Tuning a minibinder against a DUF3240 protein

An aspartate stood out on a helix of otherwise mostly small or nonpolar site residues. It belonged to our target, a DUF3240 domain-containing protein from Gammaproteobacteria.

The target: MTEETLNPADSEMLLTLVVGPALSDAVIDWLLVQDDLRGFSSHHGAGHGQDPNSLSATEQVAGRQARVFFNLMLPAARFPDVLARLRAAFSGADLHYWAVPVIHSGHLEPMGKDRGG

The starting binder, 70 residues long: MRRLRVRNAIERPNGTYIFLLRDEDDPNGDLIYADYDPATGAHRLYDDDGEDFDPEDLDPAILVEYLRAR

Computed backbone of the complex, before any changes:
Amino acid sequence: MTEETLNPADSEMLLTLVVGPALSDAVIDWLLVQDDLRGFSSHHGAGHGQDPNSLSATEQVAGRQARVFFNLMLPAARFPDVLARLRAAFSGADLHYWAVPVIHSGHLEPMGKDRGG
Amino acid sequence: MRRLRVRNAIERPNGTYIFLLRDEDDPNGDLIYADYDPATGAHRLYDDDGEDFDPEDLDPAILVEYLRAR
């Protein structure tokens, strides 16, 4: 019934990684070889730099910060080790990250499952 | 030729590397990147957006020396 509560880290976190286009394939390659990670999603966006005057100087410069965002969910218990490996692999890279706790997640059953036959 | 310094090398599963480089004459600028294939000695130099620089802006010996020192 109650599963082994010896693993209190059943809670999950959403880890987001942000890099420029030059590093995106390296991040993909790295994520794909981590045996303890599930899948991830990615999307492209624009980031506005940490330069305080980027808007004023600016309309062209701000639009030039193409960013690639990677989102992955992982058990909170694995986060310290995943972060340590990420830091080791990408030391010195312009990679931003954040992690937030996941309050709820789930998979709704597909509506109208097709049963060809 | 740029005065480039290696900050790190990321090893890819196919046996090639991406190098993270800093231009010492532009220390506030973005990182510069080099793909390097040890099997062929070929390299490619590009910016954060993936746009190529002239590969002759990089002396590939600094890449080889970095890998030997690891």

Every structure and outcome here came from computation, with nothing measured at the bench.

That aspartate, target D29, paired with binder R12 and lay against P13. The binder's strands laid I10, I18, L20, Y33 and Y46 across target A22, L23, A26, F90, G92 and A93. Binder N8 hydrogen-bonded to the backbone of target S91, while binder D48 engaged target A22 and R67. Each variant was made from the best design so far, the incumbent, and compared with it.

1. Modelling R12S suggested essentially unchanged binding. Arginine on the first strand had formed a salt bridge with target D29, which serine hardly reached. That charge pair apparently contributed little, and the incumbent stayed.

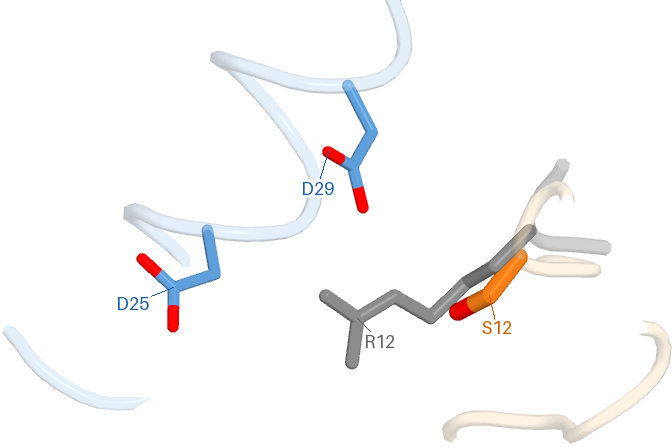
R12S beside target D25 and D29, with the old side chain gray, the new one orange and target residues blue. Throughout, dashed lines are the polar contacts of just the one model drawn; the discussion ignores those that don't recur across predictions.

2. With D48V, binding would probably be compromised. This loop aspartate had made a backbone hydrogen bond to target A22 and a salt bridge to R67. Valine cannot pair with a charge, which may be why no reliable complex emerged.

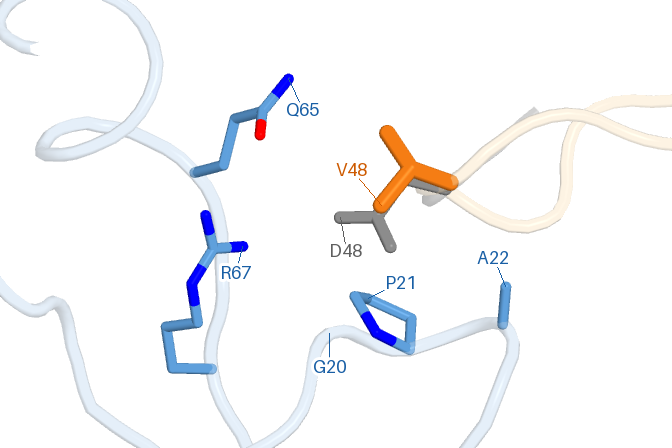
D48V near target A22 and R67.

3. With P13L, binding was likely to be far better. Proline had simply rested against target D29; leucine kept that contact and added a backbone hydrogen bond, plausibly because it has the amide hydrogen proline lacks. Binder N8 also reached target A89, and R12 settled against target D25 and A26, although I18 lost its packing there. This became the incumbent.

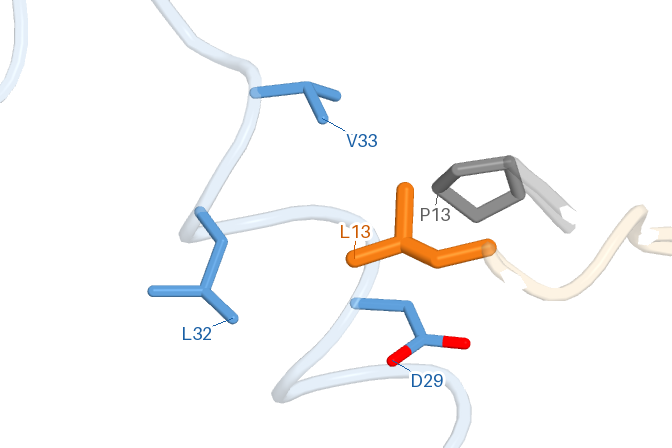
P13L beside target D29, L32 and V33.

4. Predictions for L13W with I18L suggested much poorer binding. Tryptophan still touched and hydrogen-bonded to target D29, but the bond from the binder's backbone was gone. On the second strand, L18 gained packing against target L23, while binder L31 left target A93. The bulky ring may have unsettled the loop, though neither replacement was tested alone.

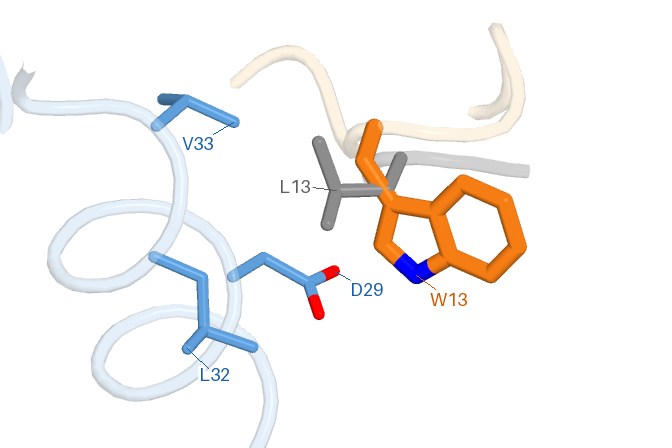
L13W beside target D29, L32 and V33.

5. Given R12Y and L31A, binding would probably be about the same. Tyrosine preserved the packing on target D25 and A26 without the salt bridge, and alanine gave up the loop's contact with target A93. Both losses seemed tolerable, and the incumbent stayed.

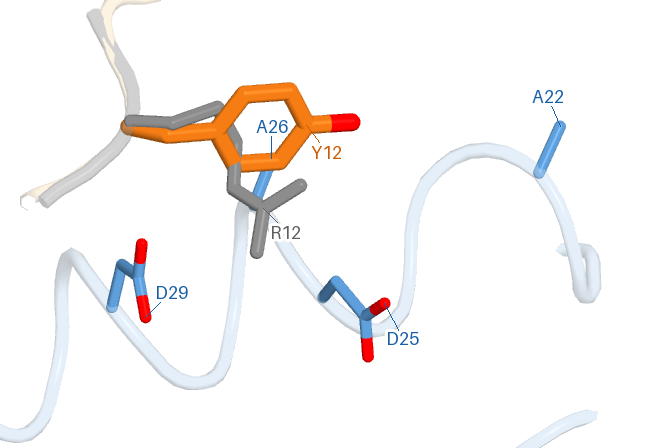
R12Y among target A22, D25, A26 and D29.

6. With E11P, D26N, D47N and D49S, binding was likely to be better. Binder positions 11 and 26 had no lasting target contact, and 47 only grazed target A22, before and after. Serine removed a like-charge encounter between binder D49 and target E59. Shedding four acids may have suited this acidic target, but no single replacement could be credited. All four were carried forward.

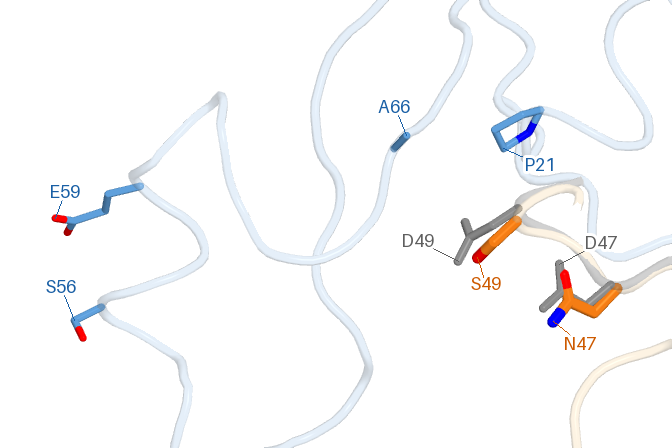
D49S and D47N near target P21, S56, E59 and A66.

7. Modelling R7H, I10F, R12D and L20F together suggested far weaker binding, with no dependable placement on the target. R7 had been peripheral, but I10 and L20 had rested on target F90 and A93. Larger rings could have crowded those contacts, and D12 would have brought an acid toward target D25 and D29.

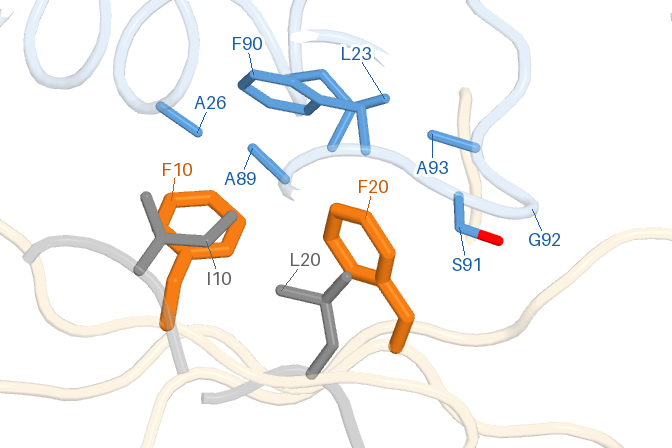
L20F and I10F near target L23, F90, G92 and A93.

8. Given L13K and D48N, binding would probably be badly compromised. Lysine retained both the backbone bond and the packing at target D29. Asparagine retained the backbone bond to target A22 but lost the salt bridge to R67. That lost charge pair was the visible suspect, though lysine may have shared responsibility.

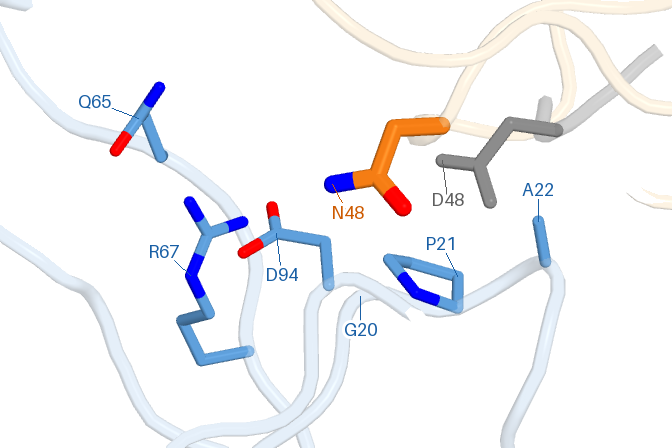
D48N near target A22, R67 and D94.

9. With N8Y, R12N, L31H and D48M, binding was likely to be far poorer. The model found no convincing pose. The replacements removed the amide that bonded to target A89 and S91 and both salt-bridging side chains, and altered the contact with target A93, so the cause could not be assigned.

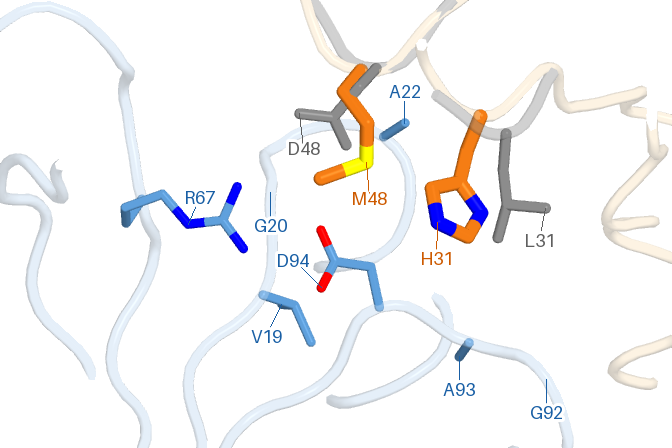
D48M and L31H, with the variant laid onto the earlier design's pose, near target A22, R67 and A93.

10. Predictions for R12H with Y46R suggested little change in binding. Histidine still lay against target D25 and A26, with a hydrogen bond to D29 replacing the salt bridge. On the fourth strand, R46 kept tyrosine's contact with target A22 and bonded to its backbone. Possibly offsetting this, binder D48 neared the acidic target D94 and L31 left target A93. The incumbent stayed.

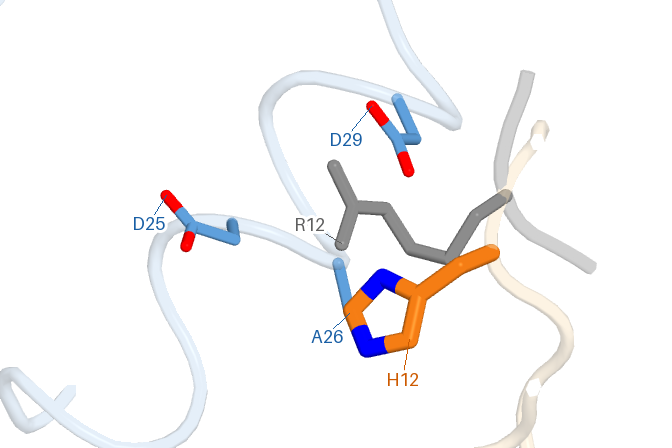
R12H beside target D25, A26 and D29.

11. With L20F alone, binding would probably be severely compromised. Leucine on the second strand had touched target A93; phenylalanine also reached L23 and G92. So more contact did not mean a better prediction, perhaps because the rigid ring fitted poorly against that small-residue loop.

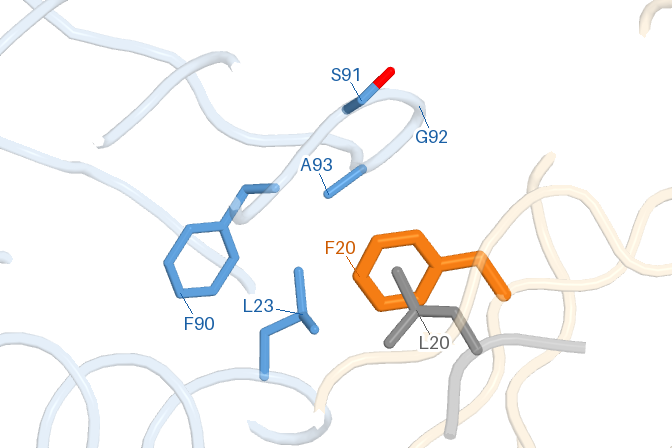
L20F beside target L23, G92 and A93.

12. With N8S, binding was likely to be poorer. Asparagine had hydrogen-bonded to the backbones of target A89 and S91, whereas the shorter serine held only S91. New packing of binder R7 on target G92 apparently did not compensate.

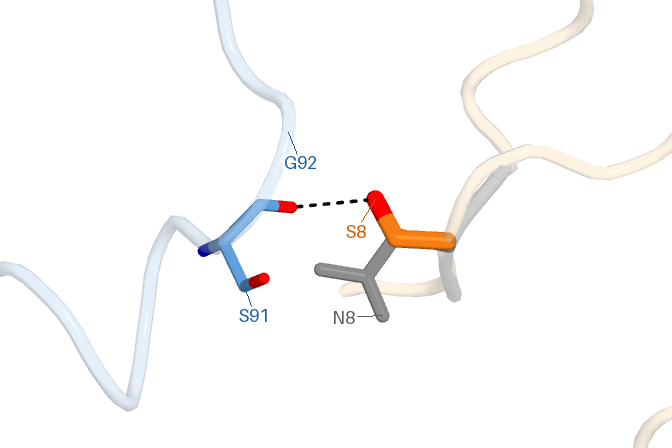
N8S near target S91 and G92, with the old binder laid onto the new pose.

13. Modelling R12G with L13V suggested much weaker binding, and gave no trustworthy complex. Both positions had gripped target D29. Glycine removes a side chain and loosens a strand, while valine branches close to the backbone; either might have disturbed the neighbouring backbone bond.

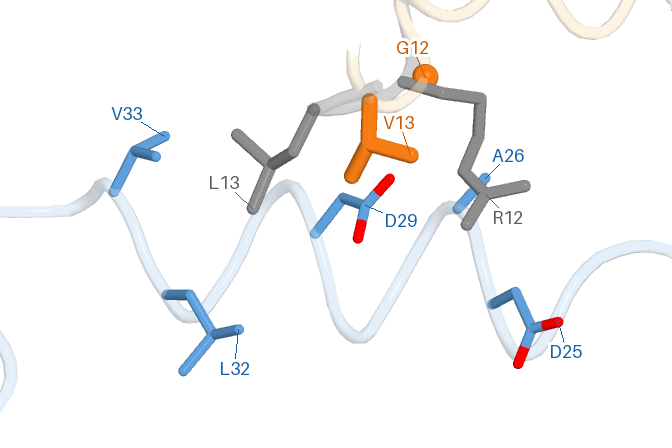
L13V and R12G, with the variant laid onto the earlier design's pose, near target D25, D29 and V33.

14. Given R7K, L13A, Y46W and D48R, binding would probably be greatly impaired. The binder's position was uncertain. R48 would have put a positive charge where aspartate had paired with target R67, a plausible liability, but the same variant also trimmed the side chain at target D29 and enlarged the one at target A22.

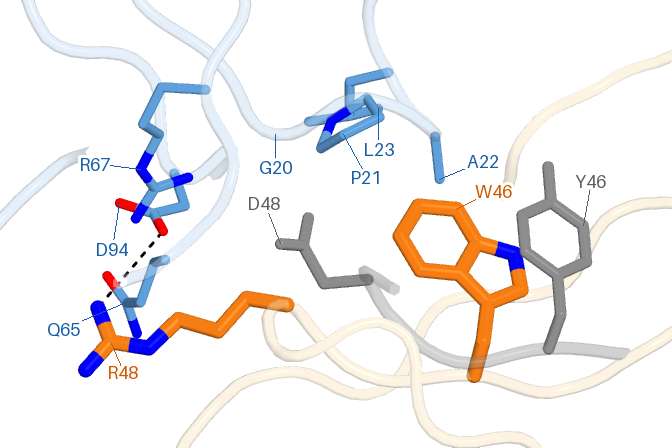
D48R and Y46W near target A22, R67 and D94.

15. With N8D, I10V, I18L and Y46L, binding was likely to be poorer. Aspartate, which cannot donate hydrogen bonds as asparagine does, lost both links to the target backbone at A89 and S91. L46 lost hold of target A22. Added packing by V10 on target A26 and L18 on target L23 seemed insufficient recompense.

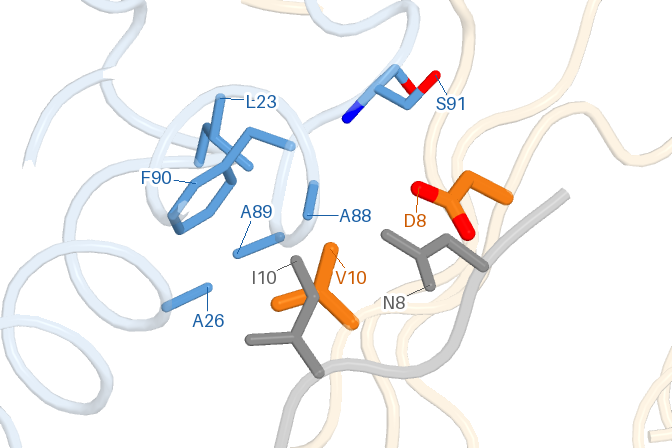
I10V and N8D near target A26, A89, F90 and S91.

16. Predictions for N8I, L13I, Y46M and D48E suggested far poorer binding. I13 kept its hold on target D29 and added V33, and M46 still touched target A22. But I8 traded hydrogen bonds for mere contact with target S91, and the longer E48 missed target R67 and approached the acidic D94. Keeping the charge had not kept the salt bridge.

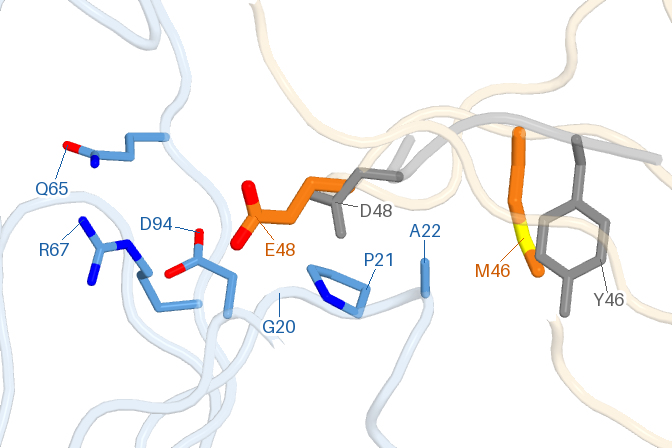
D48E and Y46M near target A22, R67 and D94.

17. Given N28G and Y46H, binding would probably be improved. Binder position 28, in a loop, had no steady contact either way. Histidine only brushed target A22, where tyrosine had packed, and binder D48 gained another hydrogen bond to that residue's backbone. The smaller ring may have made room, though glycine's part was not separated. This became the incumbent.

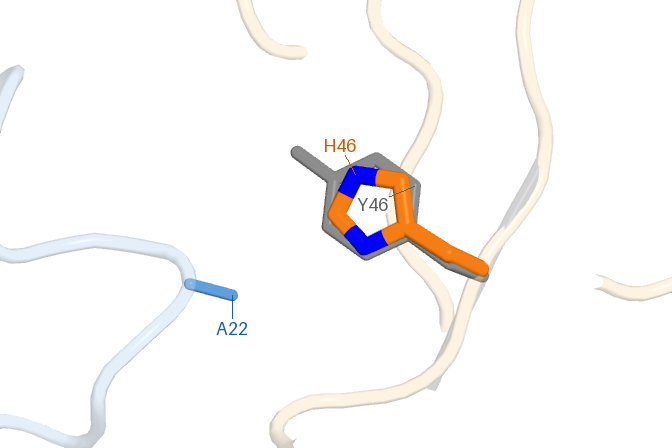
Y46H beside target A22, with the old binder laid onto the new pose.

18. With Y33H, binding was likely to be poorer. Tyrosine on the third strand had covered target A22 and L23; histidine covered only L23. Binder D48 also lost its extra bond to target A22 and neared D94, suggesting that the larger ring had helped seat this region.

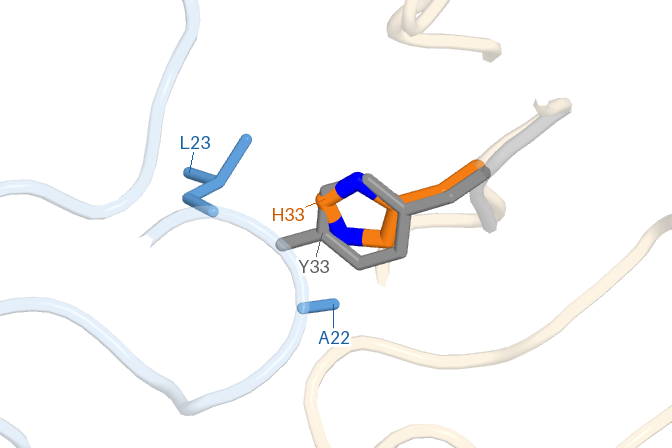
Y33H beside target A22 and L23.

The best design was therefore variant 17, carrying E11P, P13L, D26N, N28G, Y46H, D47N and D49S. Its interface was confidently modelled, and its predicted binding was far better than the starting binder's.

Its sequence: MRRLRVRNAIPRLNGTYIFLLRDEDNPGGDLIYADYDPATGAHRLHNDSGEDFDPEDLDPAILVEYLRAR

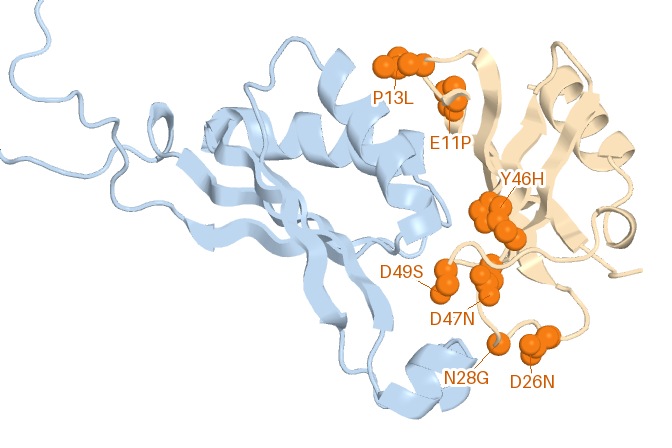
The final complex, target pale blue and binder pale orange, with side chains changed from the start as orange spheres.

So what did this target want? The predictions favored leucine at binder position 13, packing on target D29 and V33 with its backbone bonded to D29. They favored aspartate at 48, reaching both target A22 and R67, and asparagine at 8, bridging the target backbone at A89 and S91. Between these lay nonpolar contacts: binder I10 on target F90, I18 on L23, L20 on L23 and A93, and Y33 over A22 and L23.

Binder position 12 tolerated serine, tyrosine or histidine, and position 46 did not seem to need tyrosine. Fewer acids around the interface may have helped, provided D48 remained. The predictions argued against proline at 13, phenylalanine at 20, serine at 8 and histidine at 33, and every variant that replaced D48 fared worse.